# Designing an antibody Fv against the replication protein A 14 kDa subunit

Target, the replication protein A 14 kDa subunit from Clupeocephala: MFLPRTRGKKTHSQQRNMSGVFESPKPRINASMLSQHVNRPVCLTGRVEKVHPSGKSFTLTDGEGKTVSVELNDPLDEELSGIVEVVGMVSNKGAVMATAYTALREEKIPFDLELYNEALKVVHDFPQYYPFQ

Starting Fv: VH: EVQLQESGPSLVKPSQTLSLTCSVTGDSNFIFTVSWIRKFPGNKLEYMGYIAYSEFIFYHPSLKSRISITRDTSKNQYYLQLNSVTTEDTATYYCASDFEAVWGAGTTVTVSS VL: DIVLTQSPATLSVTPGDSVSLSCRASQSVDNFLHWYQQKSHESPRLLIKYASTLESGIPSRFSGSGSGTDFTLSINSVETEDFGMYFCQQNYGQVDTFGGGTKLEIK

Backbone model:
Amino acid sequence: MFLPRTRGKKTHSQQRNMSGVFESPKPRINASMLSQHVNRPVCLTGRVEKVHPSGKSFTLTDGEGKTVSVELNDPLDEELSGIVEVVGMVSNKGAVMATAYTALREEKIPFDLELYNEALKVVHDFPQYYPFQ
Amino acid sequence: EVQLQESGPSLVKPSQTLSLTCSVTGDSNFIFTVSWIRKFPGNKLEYMGYIAYSEFIFYHPSLKSRISITRDTSKNQYYLQLNSVTTEDTATYYCASDFEAVWGAGTTVTVSS
Amino acid sequence: DIVLTQSPATLSVTPGDSVSLSCRASQSVDNFLHWYQQKSHESPRLLIKYASTLESGIPSRFSGSGSGTDFTLSINSVETEDFGMYFCQQNYGQVDTFGGGTKLEIK
Repeated sequence: MFLPRTRGKKTHSQQRNMSGVFESPKPRINASMLSQHVNRPVCLTGRVEKVHPSGKSFTLTDGEGKTVSVELNDPLDEELSGIVEVVGMVSNKGAVMATAYTALREEKIPFDLELYNEALKVVHDFPQYYPFQ
Repeated sequence: EVQLQESGPSLVKPSQTLSLTCSVTGDSNFIFTVSWIRKFPGNKLEYMGYIAYSEFIFYHPSLKSRISITRDTSKNQYYLQLNSVTTEDTATYYCASDFEAVWGAGTTVTVSS
Repeated sequence: DIVLTQSPATLSVTPGDSVSLSCRASQSVDNFLHWYQQKSHESPRLLIKYASTLESGIPSRFSGSGSGTDFTLSINSVETEDFGMYFCQQNYGQVDTFGGGTKLEIK
């Protein structure tokens, strides 16, 4: 699993630790896990599909090909595309209400979203070995 | 900008199925969620259910046995079906999008024999 | 279901008065509490989302506060266009629910 590389502007949560260690207590999930995390913070990674013209929302497609809606408090101030990591709260309507996002660079080694998704399954299936999720 | 418009019958007989359509128009076809809400006589609001862009569907438990919410993205239309209606289903029905930030005008449905 | 109790049921004021409307939840909804206005013969209009975030296009005389179980919608210097019904709504629980409403009317 590649460590995320930061790109673009982050929202008010940009002061988190950027040492390449995923911060608890925000579990990394995919779309199929959203219903288990309603009203809880999560970290979701996917490929940008659509960006609303207002810049206040967009959709991500995860490594299983499932789409998640993301809502922002402040409009995007730049074009958003490619692989994005979102941190936010899951609504009871299955959206992620984001507090931060990071666009990942895919210059030399493309981000393998499907492989990332398989790693998520392992982490969630074996919590005794991955307590930091 | 996005507009929503409800359409369907204004009068339905008891035991029949109420079918409503929410048509979406405007500069953007992009809708993240569409919810159905109804307002009873006496100004009480009830959240009936929704369909998300990701196809997550929720139904109010009291309606779960007789409600269906569906969509046709090629037509930008969302549908509400409520089976076996009674006079207690008389209400003004609204569709709303984007976490209830944009509402349709509403359509009043009377259930009467 | 999470019950939202709004008070008062009716609030009679003169334009220019400042008012506060209460919404109390039967259990915590964190900040997942939203406020709507509905004038006669109109659709509901979202005013405040997530307890305190003003929706785009809503006048700054509207503000929201609270978290958990106790929430307040405040209108600083009521204008004639503000009269109508006000509803709170929560989307924290399994079932979204609305309060019974507060009618803001001219004295």

The site lay mostly on strands and loops of the target, mixing charged residues (K56, E71, K93), polar ones (T67, S69, N92) and hydrophobic ones (L34, V38, M97). Numbering is sequential along each chain; binder residues are marked VH or VL, and unmarked residues are the target's. All structures and binding outcomes were predictions, not measurements.

## CDR-H2 and CDR-L3

The first mutant, VH Y53->N, strengthened the modelled interaction and became the parent sequence, the base for further edits. The starting Fv had no reliable pose, while the new asparagine only grazed T67 and S69. Removing a bulky ring may have let the loop settle.

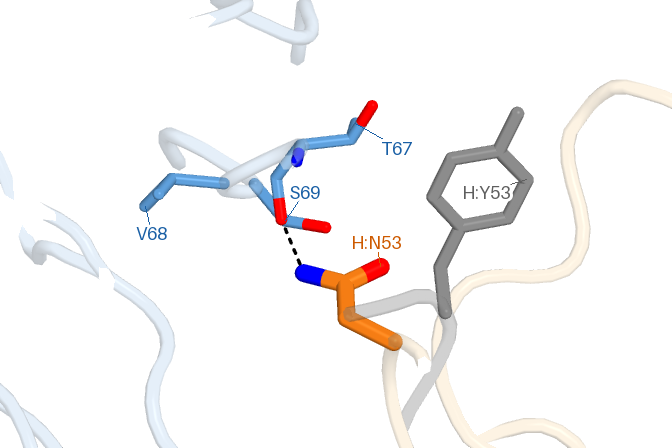
VH Y53->N near T67 and S69, with the old binder laid onto the new pose, the old side chain gray, the new one orange and target residues blue. The close-ups each come from a single predicted structure, whose polar contacts are dashed; a bond that most other predictions lack is treated as absent in the text.

VH A52->L made the modelled interaction far weaker and was dropped. Alanine had lightly touched K93; with leucine, the Fv could not be placed with confidence. There was probably no room for a larger side chain.

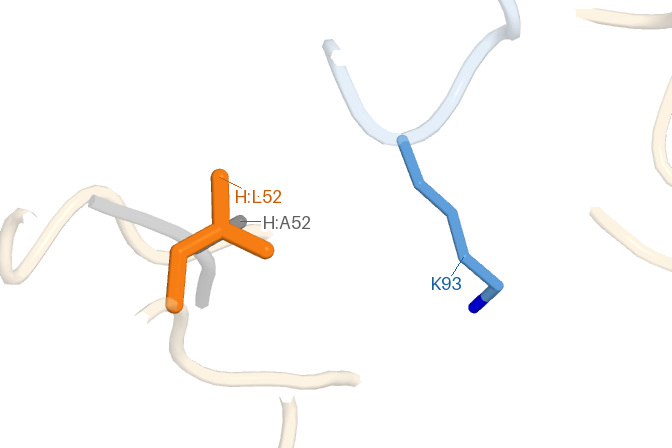
VH A52->L beside target K93.

With VL N91->V, the modelled interaction grew stronger, and the edit was kept. Both residues hydrogen-bonded to N92 through their backbone, but VH N29 gained a backbone hydrogen bond to K50, suggesting an indirect benefit.

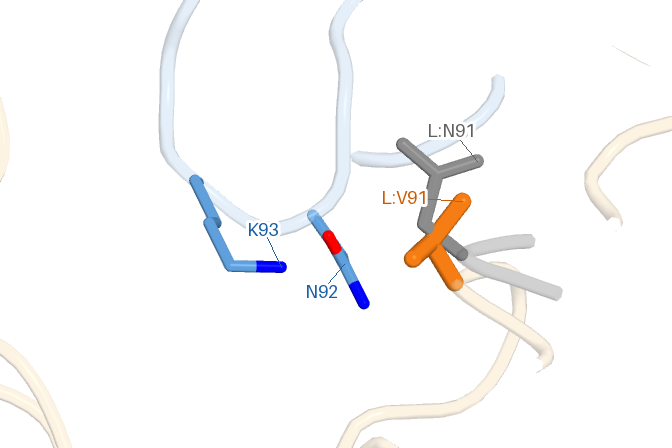
VL N91->V with target N92 and K93.

## VH aromatics and the VL backbone contacts

VH F32->H and VH F56->W together strengthened the modelled interaction and entered the parent sequence. VH F32 had rested against T59 and S69; histidine packed against S69 and A95 and hydrogen-bonded to S69 and the K93 backbone. VH F56 had met only S35, whereas tryptophan also covered L34, V38, K93 and G94. A polar ring among polar partners and a broader ring on a partly hydrophobic patch both plausibly helped, but neither was tested alone.

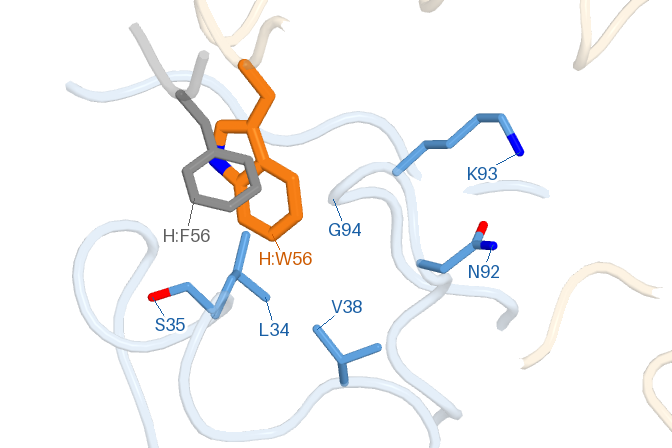
VH F56->W with target L34, S35, V38, K93 and G94.

VL V91->I left the modelled interaction about the same, so valine stayed. The backbone bond to N92 persisted, and the extra carbon found no new partner.

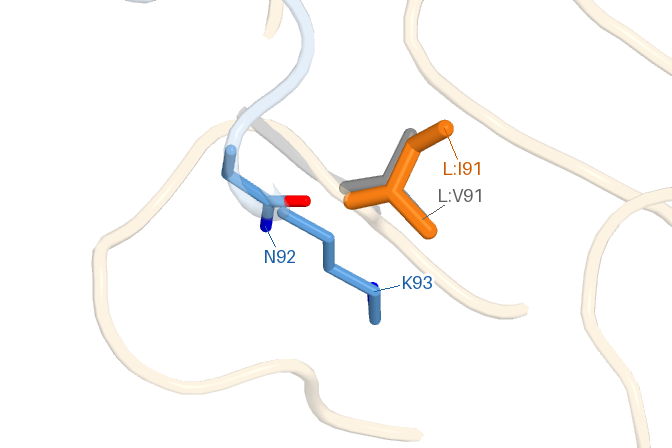
VL V91->I near target N92 and K93.

The modelled interaction weakened with VL Y92->L, which was discarded. Leucine preserved both the packing and the backbone hydrogen bond with N39, but VL F32 lost its own contact with N39. The tyrosine ring may have supported that arrangement.

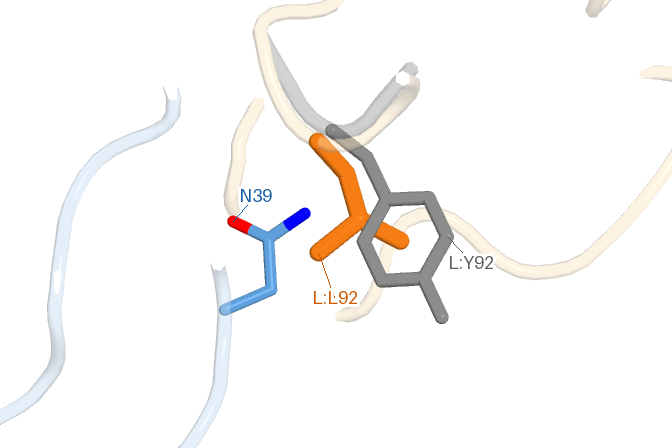
VL Y92->L beside target N39.

## CDR-H2 and the charged VL contacts

Pairing VH N53->I with VH F58->G gave a stronger modelled interaction, and both were carried forward. Isoleucine skimmed S69 as asparagine had, and VH position 58 had no lasting target contact either way. VH Y50 even lost a hydrogen bond to the N92 backbone, so the contacts did not explain the gain.

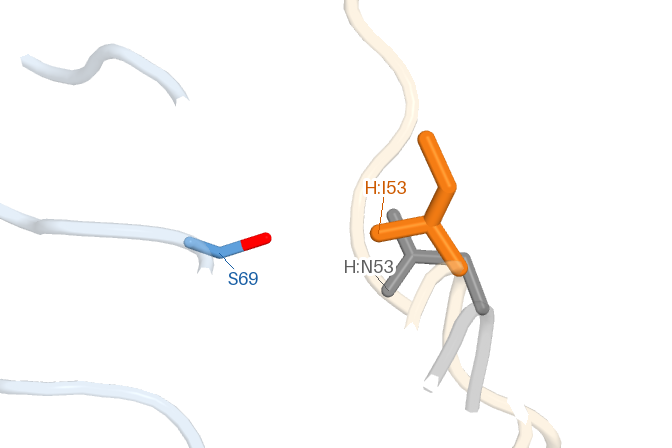
VH N53->I near target S69.

VL K49->R made little difference to the modelled interaction and was not kept. This framework lysine had formed a salt bridge with E71 while lying near the similarly charged K56. Arginine did neither, so losing an attraction and a repulsion may have balanced out. VL N31 and VL S52 also gained hydrogen bonds to N17.

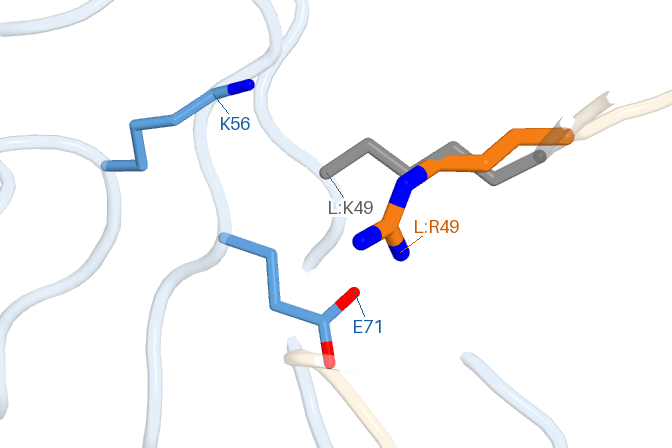
VL K49->R with target K56 and E71.

After VH S54->Y, the modelled interaction was essentially unchanged, and serine remained. Serine had brushed T67 and K93; tyrosine lay against K66 and T67 and hydrogen-bonded to the T67 backbone, while VH T33 settled onto K93. The added contacts brought no evident advantage.

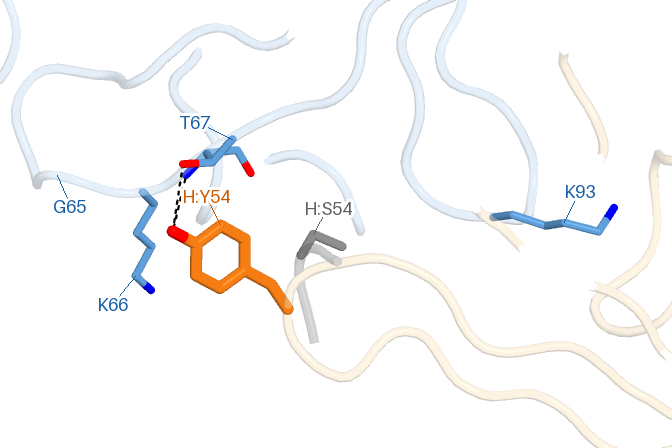
VH S54->Y near target K66, T67 and K93.

VL D96->G weakened the modelled interaction greatly and was rejected. Aspartate had supplied a hydrogen bond to N92 and a salt bridge with K93, whereas glycine scarcely reached N92. New contacts with K93 from VH T33 and VH Y47 apparently could not replace the carboxylate, and glycine may also have loosened the loop.

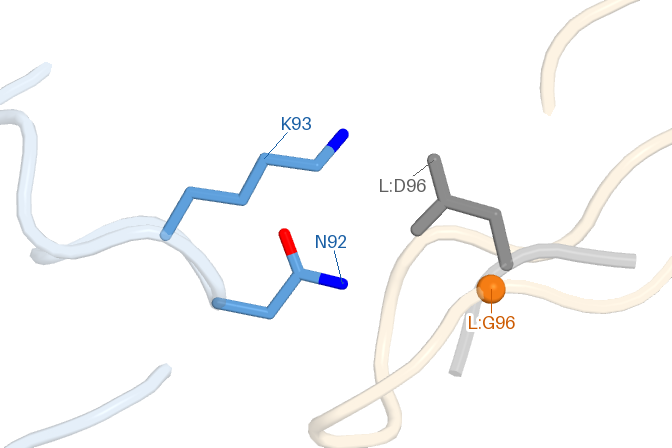
VL D96->G with target N92 and K93.

## Around target H52, K56 and T67

The mutant combining VH T33->A, VH S54->E, VH E100->D and VL V95->P had a stronger modelled interaction and became the parent sequence. VH E54 replaced serine's glancing contacts with packing against K66 and T67 and a hydrogen bond to the T67 backbone. Its charge might have suited K66, though tyrosine had made the same contacts without benefit.

VH D100 kept glutamate's hydrogen bond to H52 but not its packing, VH A33 gave up a faint touch on K93, and VL position 95 still had no stable contact. Meanwhile, VH N29 formed hydrogen bonds to K50 and V51, and VH F30 shifted from V51 and P53 to S57. No single edit could be credited.

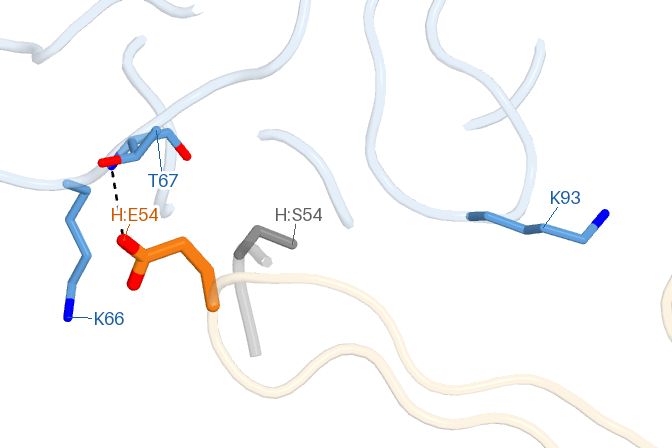
VH S54->E near target K66, T67 and K93.

The modelled interaction held level with VL S56->N, which was not adopted. Serine's hydrogen bond to K56 gave way to a marginal contact, suggesting that the bond mattered little.

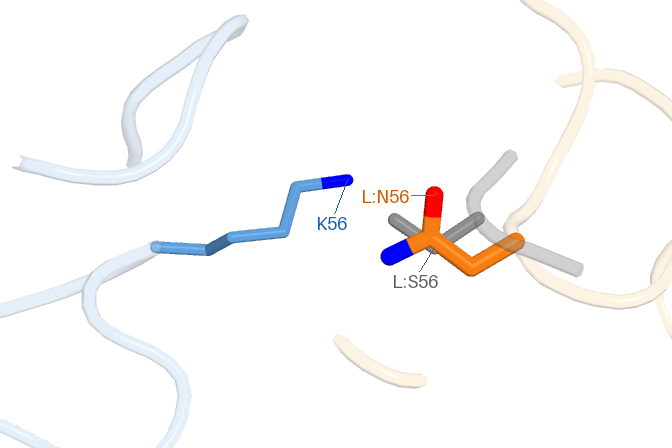
VL S56->N beside target K56.

VL K49->R with VL V91->H left the modelled interaction much as it was, and neither was kept. Here arginine retained the salt bridge with E71 but came near the positive K56. Histidine kept the bond to N92, consistent with a backbone contact open to various side chains.

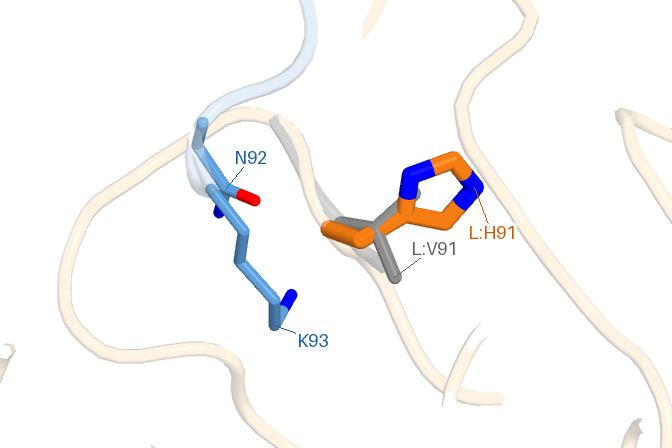
VL V91->H near target N92 and K93.

Combining VL S56->N and VL G93->L produced no clear change in the modelled interaction, so the parent sequence stood. The hydrogen bond to K56 and glycine's backbone bond to N92 both faded to light touches. Neither seemed essential.

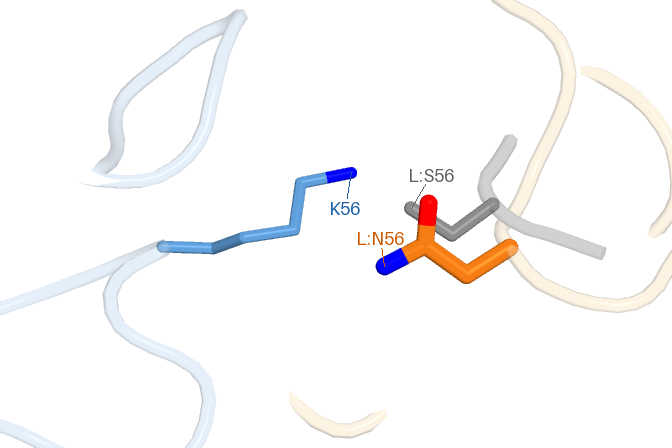
VL S56->N with target K56.

## Aromatic contacts of both chains

VH H32->F, VH E54->S, VH W56->F and VH F99->H together made the modelled interaction much weaker, and all were discarded. The first three restored starting residues. VH F32 lacked histidine's hydrogen bonds, VH S54 traded K66 and T67 for a bond to the G94 backbone, and VH F56 no longer reached V38.

In CDR-H3, VH F99 had covered S57, S69, E71 and A95, whereas histidine engaged only E71, albeit with a hydrogen bond. VH F30 also slid back to V51 and P53. The losses may have added up, but their shares could not be separated.

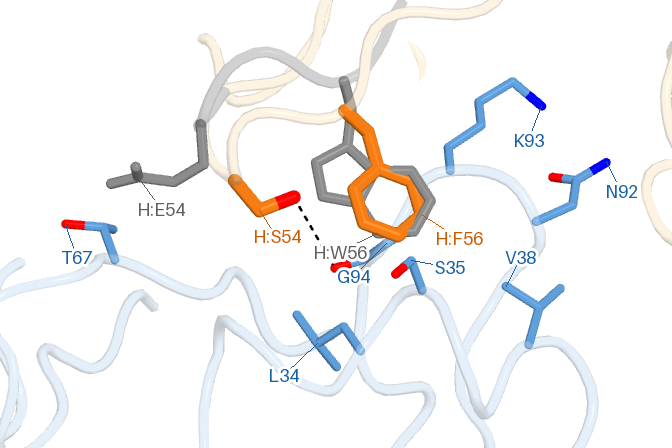
VH W56->F and VH E54->S with target L34, S35, V38, T67, K93 and G94.

With VL F32->M and VL S56->G, the modelled interaction stayed about level, and neither edit was retained. Phenylalanine had spanned N39, M89 and M97; methionine kept only M97, and glycine lost the bond to K56. A smaller hydrophobic contact appeared sufficient here.

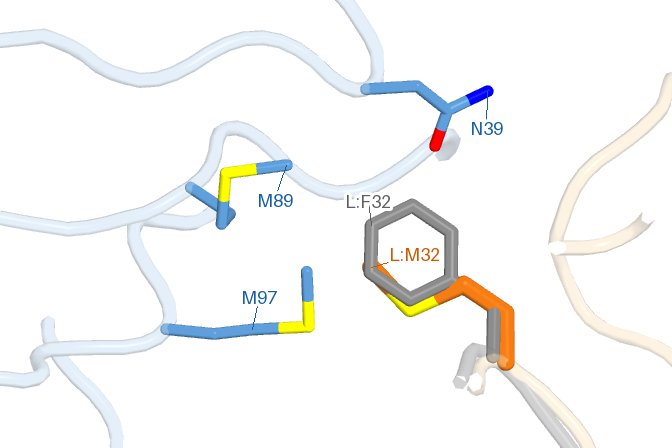
VL F32->M near target N39, M89 and M97.

## The whole interface

The best design carried VH F32->H, VH T33->A, VH Y53->I, VH S54->E, VH F56->W, VH F58->G, VH E100->D, VL N91->V and VL V95->P. Its interface was confidently predicted, and its modelled interaction was far stronger than the starting Fv's.

Final Fv: VH: EVQLQESGPSLVKPSQTLSLTCSVTGDSNFIHAVSWIRKFPGNKLEYMGYIAIEEWIGYHPSLKSRISITRDTSKNQYYLQLNSVTTEDTATYYCASDFDAVWGAGTTVTVSS VL: DIVLTQSPATLSVTPGDSVSLSCRASQSVDNFLHWYQQKSHESPRLLIKYASTLESGIPSRFSGSGSGTDFTLSINSVETEDFGMYFCQQVYGQPDTFGGGTKLEIK

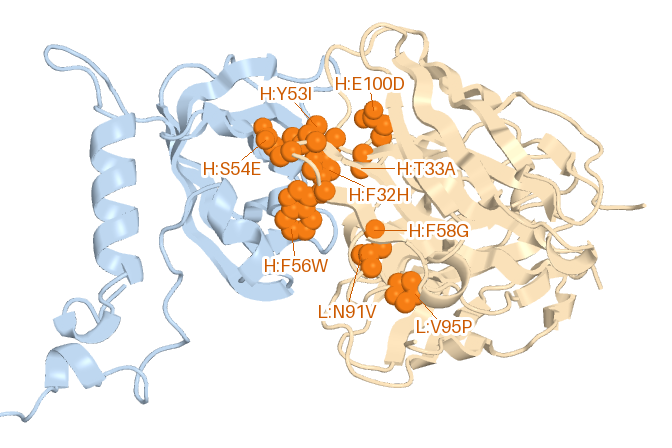
The final complex, with the target pale blue, the binder pale orange and side chains that differ from the start as orange spheres.

The predictions favored a binder that surrounded N92 and K93, with the clearest single-edit support for an acidic side chain at VL 96. On the evidence of combined edits, they also favored a hydrogen-bonding histidine at VH 32, a broad tryptophan at VH 56, glutamate at VH 54 beside K66 and T67, and phenylalanine at VH 99 across the strands. Tyrosine suited VL 92, while valine, isoleucine and histidine served about equally at VL 91. VL positions 32, 49, 56 and 93 tolerated the replacements tried.

The predictions argued against bulk at VH 52, tyrosine at VH 53, leucine at VL 92, removing the carboxylate at VL 96, and giving up the favored residues at VH 32, 54, 56 and 99 together.